# Reshaping a minibinder against an AraC-type DNA-binding protein

The target is an AraC-type DNA-binding protein from Paenibacillaceae.

Target sequence: MNMEGVSITLLAASIRGMAARGFDTQLFCRETGLDPELLQRGDARISYEEMDRLMEAASRFTGDPLFGFNQGATMEFSDLGIPGYVMQHCGTVREAVESLNRYHQMICSGYDVEVIPLSAGMTALRFRIWDPSVKVSRHCTEDMVASLYRAVSRLVGRPLVPFGLSLQHAPVVDPEVYRKVLGVMPEFSAEASELRVADEVMDWPVLARDERLLQEFQAVADRVYASMQEGRQTTLQLSRYLLDHAGAALPSLADAARALGMSTRNLQARLKLEGATFNRLAAELRRELALRYLSREEHSVAEVAYLLHFSEPSAFHSAFKKWTGQTPGQYRQSRGREAGRTAGGY

Starting binder: SAQKQRLIRLIKTLPGVHEIALKSIPFNEQRGVFETLFERVIEAGEDNPEAREVAQNMVQIFKEAGDNLDSPDVKKKMAKQMKKLRKILKKLEQ

Every structure and binding outcome here is a prediction from a modeled complex, not a measurement.

## Along helix 1

We begin with E19D. The binder's E19 only grazes the target's Q40 and G42. Introduced into the binder, the change gives an improved predicted affinity, so this candidate becomes the incumbent. D19 has no steady contact with the target. Elsewhere, the binder's E29 gains a backbone hydrogen bond to R223 and its R40 settles against D210, while some packing on the target's V220, R223 and V224 disappears. Any benefit seems indirect.

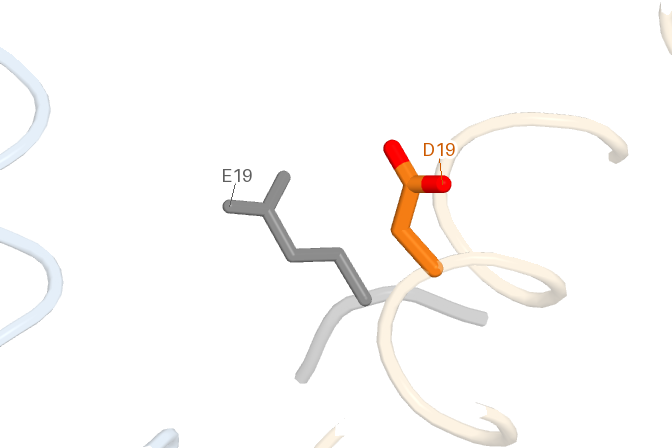
E19D, with the old binder laid onto the new pose and no target residue near enough to draw; close-ups show old side chains gray, new ones orange and the target blue. In every panel, a dashed line is a polar contact in that particular model; the text goes by what most predictions agree on, which may be fewer bonds.

Next is G16R, at a glycine that just brushes the target's Y85. When it enters the incumbent, predicted binding declines, and we keep glycine. The arginine rests against the target's S78 and Y85, but the binder's E29 loses its hydrogen bond. Perhaps so long a side chain crowds this spot.

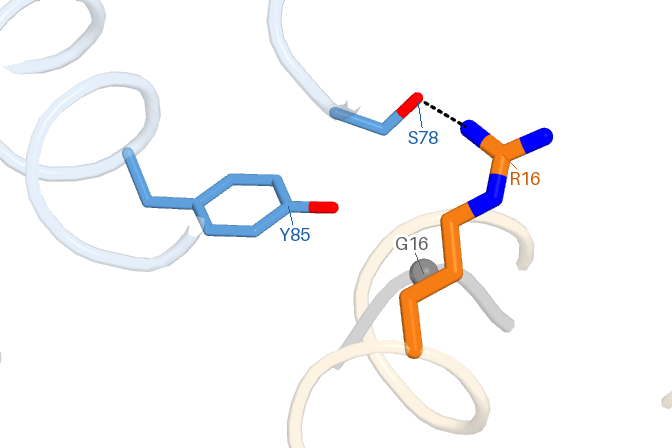
G16R with the target's S78 and Y85.

## The face of helix 2

Now consider R40K. The binder's R40 lies against the target's D210 and L213, forming a salt bridge with D210 despite the like charge of nearby R212. In predicted binding, lysine makes the binder inferior to the incumbent. The salt bridge survives, but the packing goes and the binder shifts. Charge alone appears insufficient; arginine's broad, flat tip may matter too.

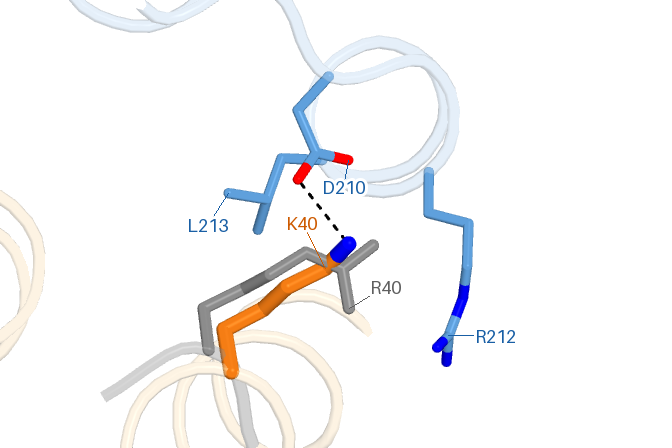
R40K with the target's D210, R212 and L213.

V33Y replaces a valine nestled against the target's E216 and F217. Were the binder to take it on, the expected result would be a loss of binding, so valine stays. Tyrosine reaches the target's L213 and hydrogen-bonds to H89, but the binder moves, pulling its V17 off Y85 and F217. The ring probably gains its contacts at helix 1's expense.

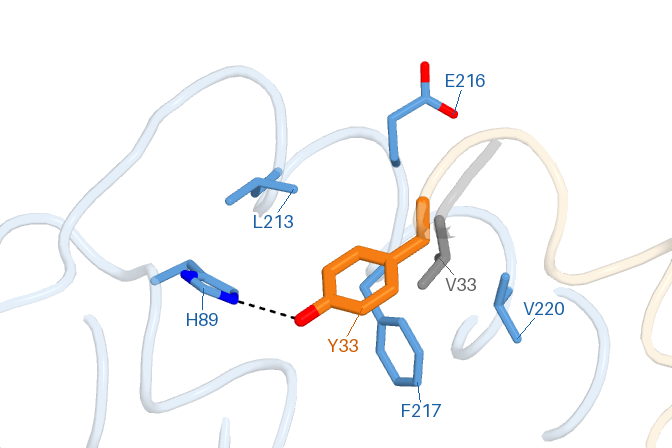
V33Y with the target's H89, L213, E216, F217 and V220.

One position earlier comes G32P, where glycine makes only glancing contact with the target's E216. Per the model, it probably impairs recognition, and we set it aside. Proline does press against E216, but the binder's E29 again loses its hydrogen bond. Lacking a backbone amide hydrogen, proline may distort this helix.

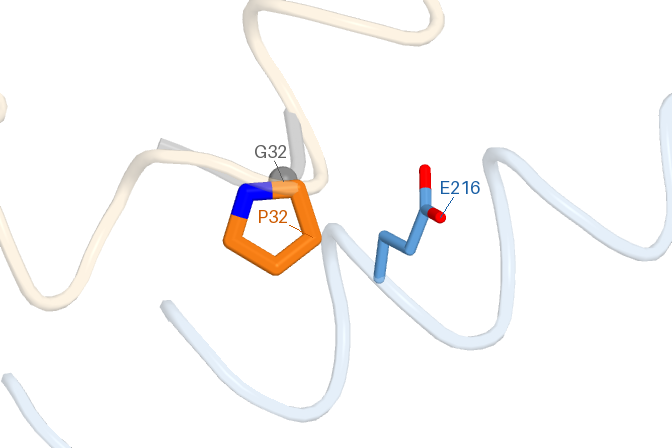
G32P with the target's E216.

The next candidate pairs Q30L with K91R. The binder's Q30 rests on the target's V220, while K91, in helix 4, has no lasting contact. Together they improve predicted affinity, and both join the incumbent. L30 still rests on V220, R91 stays clear of the target, and the binder's K23 gains a hydrogen bond to Q40. Leucine plausibly suits a nonpolar neighbor better than glutamine does, though we cannot separate the two changes.

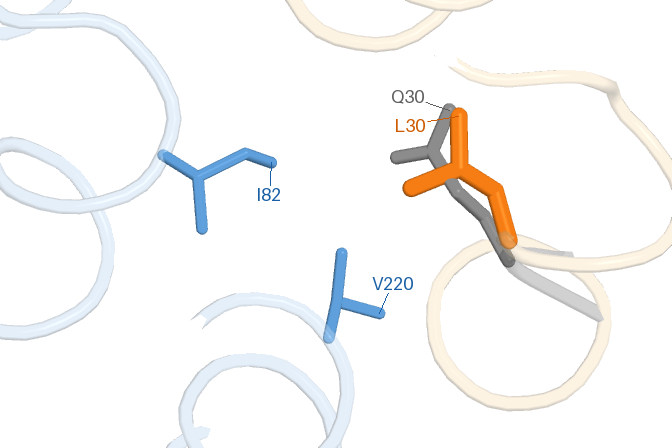
Q30L with the target's I82 and V220.

## The rim of the interface and helix 4

Now we try R9M with E29D. The binder's R9 leans on the target's L207 and A208, and E29 has its backbone hydrogen bond to R223. With both in the incumbent, predicted binding holds steady, and neither is kept. M9 touches the target's Q88 and A208, and D29 preserves the bond. The binder's R6 gains a salt bridge to D210 as K23 loses its bond to Q40, so the exchanges may cancel.

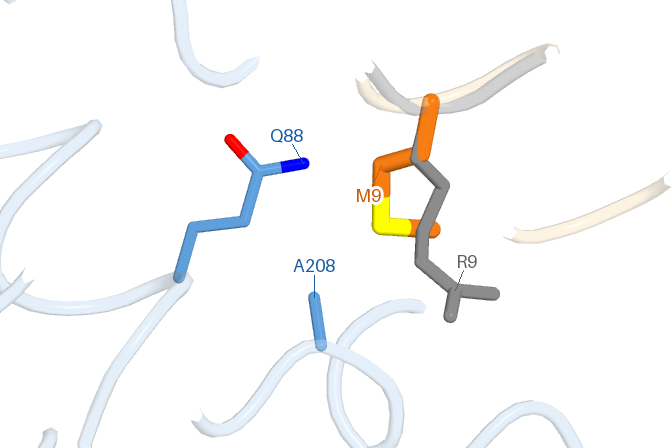
R9M with the target's Q88 and A208, the old binder laid onto the new pose.

T36I alters a threonine lying against the target's R212 and L213. In the model, it leaves the binder on par with the incumbent, which stands. Isoleucine touches the same residues, suggesting that the hydroxyl is dispensable.

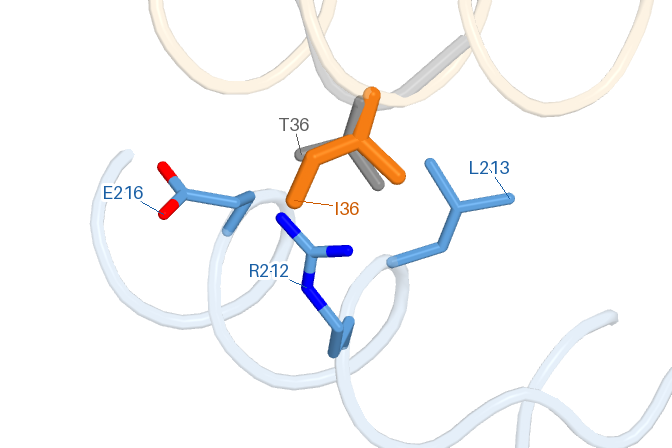
T36I with the target's R212, L213 and E216.

Then come L30I and R40H. The binder's L30 contacts the target's V220, and R40 pairs with D210 while resting on L213. Adopting both would bring no expected change in binding, so we move on without them. I30 keeps V220, and H40 hydrogen-bonds to D210 while still touching L213. Lysine lost that L213 contact, which may explain why it fared worse.

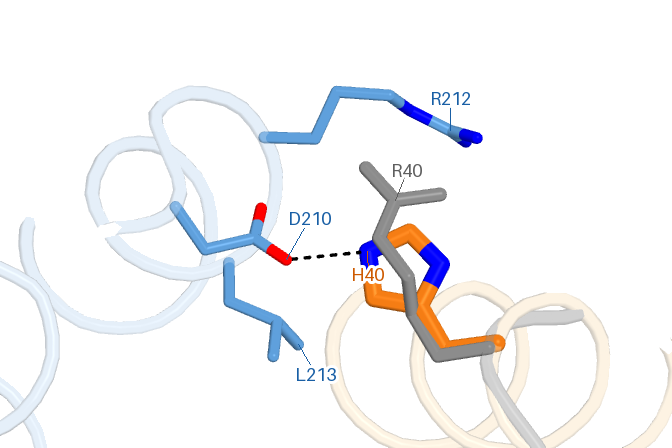
R40H with the target's D210, R212 and L213.

A79E changes a helix 4 alanine with no stable target contact. Per the model, it probably leaves recognition intact, and the incumbent remains. Glutamate finds no partner on the target either, presumably being too far away.

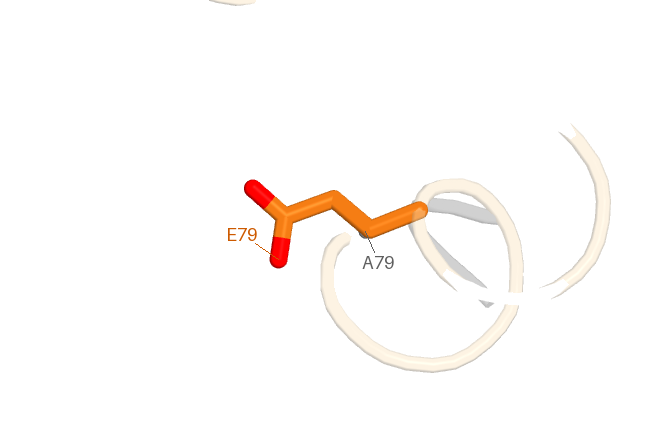
A79E, with no target residue near enough to draw.

## Helix 2 beside the target's R212 to R223

Here V33F comes with E39Q. The binder's V33 sits against the target's E216 and F217, and E39 skims R212. Introduced together, they severely compromise predicted affinity and are dropped. F33 adds contact with L213, while Q39 holds nothing steadily. On helix 1, the binder's I20 leaves G81 and K23 lets go of Q40. Given the tyrosine result, we suspect the ring's bulk, but E39Q may share the blame.

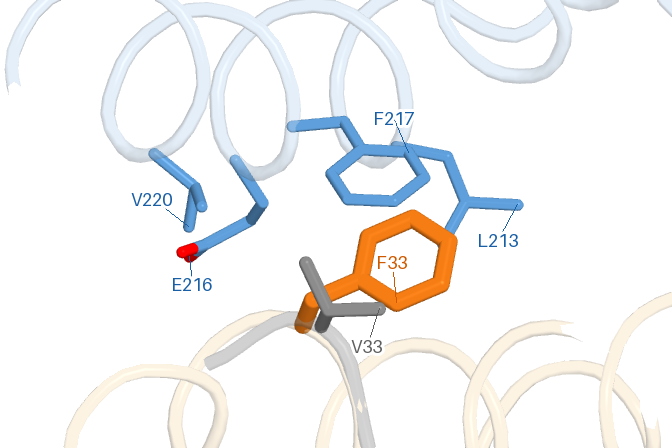
V33F with the target's L213, E216, F217 and V220.

Next we combine E29R and T36V. The binder's E29 has a backbone hydrogen bond with the target's R223, and T36 contacts R212 and L213. When both are introduced, modeled binding stays level, and the incumbent is unchanged. V36 keeps threonine's contacts, and R29 keeps the bond despite bringing positive charge near R223. A backbone interaction plausibly cares little about the side chain.

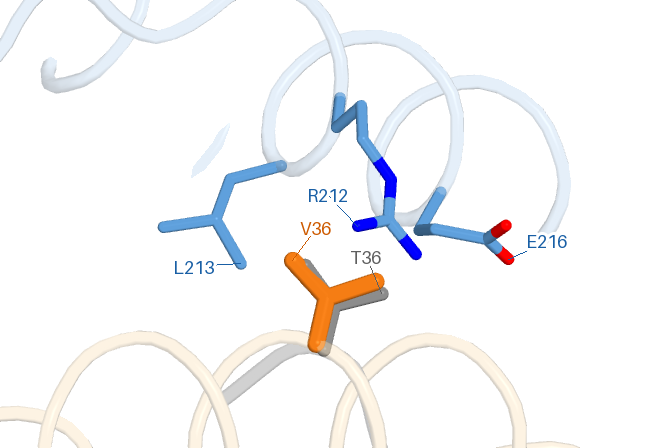
T36V with the target's R212, L213 and E216.

V33L revisits the valine against the target's E216 and F217. For predicted binding, this candidate is inferior to the incumbent and is discarded. Leucine keeps both contacts and adds a backbone hydrogen bond to E216, yet the binder slides. Its V17, I20 and K23 lose contacts with Y85, G81 and G42, respectively. Even modest extra bulk here seems to unseat helix 1.

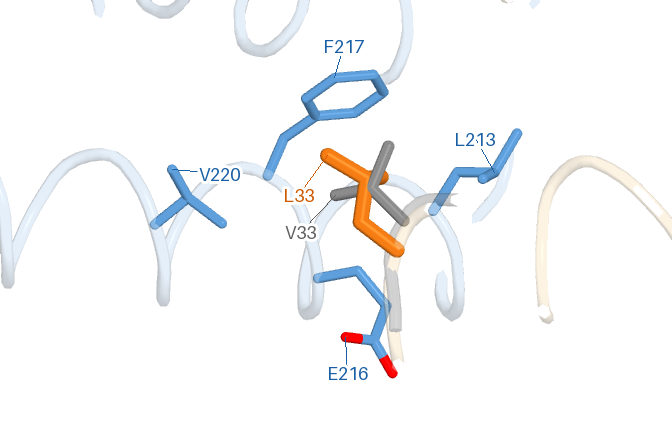
V33L with the target's L213, E216, F217 and V220.

## Helices 3 and 4

K76E and E93L change helix 4 residues that have no steady hold on the target. Were the binder to take them on, we would expect the same binding, and they are not retained. Neither new side chain engages the target. The binder's K23 loses its hydrogen bond to Q40 at no evident cost, suggesting that bond is optional.

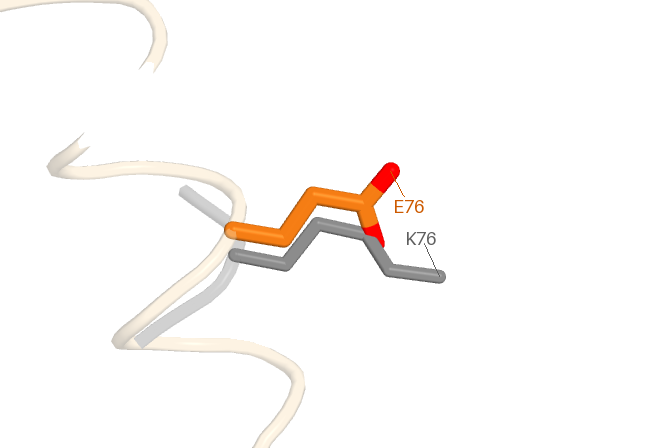
K76E, with no target residue near enough to draw.

Q60E, in helix 3, comes with I88V, in helix 4; neither original residue contacts the target consistently. Per the model, the pair probably leaves recognition as it is, so the incumbent holds. The replacements also stay off the interface, which likely explains the tie.

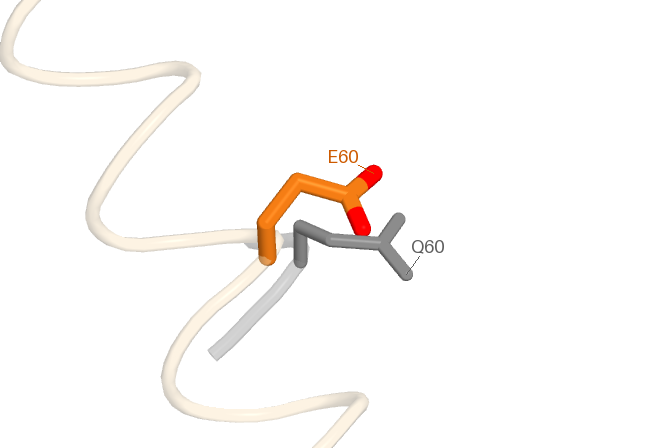
Q60E, with no target residue near enough to draw.

## What this target asks of a binder

The best design carries E19D, Q30L and K91R. Its modeled interface is confident, and its predicted binding is far better than the starting binder's.

Final binder: SAQKQRLIRLIKTLPGVHDIALKSIPFNELRGVFETLFERVIEAGEDNPEAREVAQNMVQIFKEAGDNLDSPDVKKKMAKQMKKLRKILKRLEQ

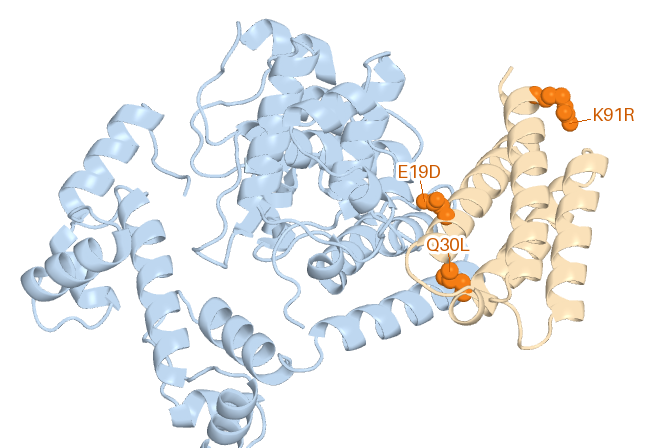
The final complex, with the target pale blue, the binder pale orange and side chains differing from the start as orange spheres.

The predictions favor a largely nonpolar face on helices 1 and 2 and the loop between them. The binder's T13, V17, I20 and I25 cover the target's G81, I82, Y85, F217, V220 and V224, though these binder positions go untested. On helix 2, the models favor leucine or isoleucine at 30 against the target's V220, and a compact valine at 33 against E216 and F217. Threonine, valine or isoleucine serves at 36, which joins L37 on the target's L213.

At the rim, they favor a side chain at binder position 40 that both engages the target's D210 and rests on L213, as arginine and histidine do. The shorter aspartate is preferred at 19, while 9, 29 and the tested sites away from the interface appear tolerant.

The predictions argue against arginine at 16, proline at 32, lysine at 40 and, most consistently, larger side chains at 33, where added local contacts come with a weaker modeled grip by helix 1.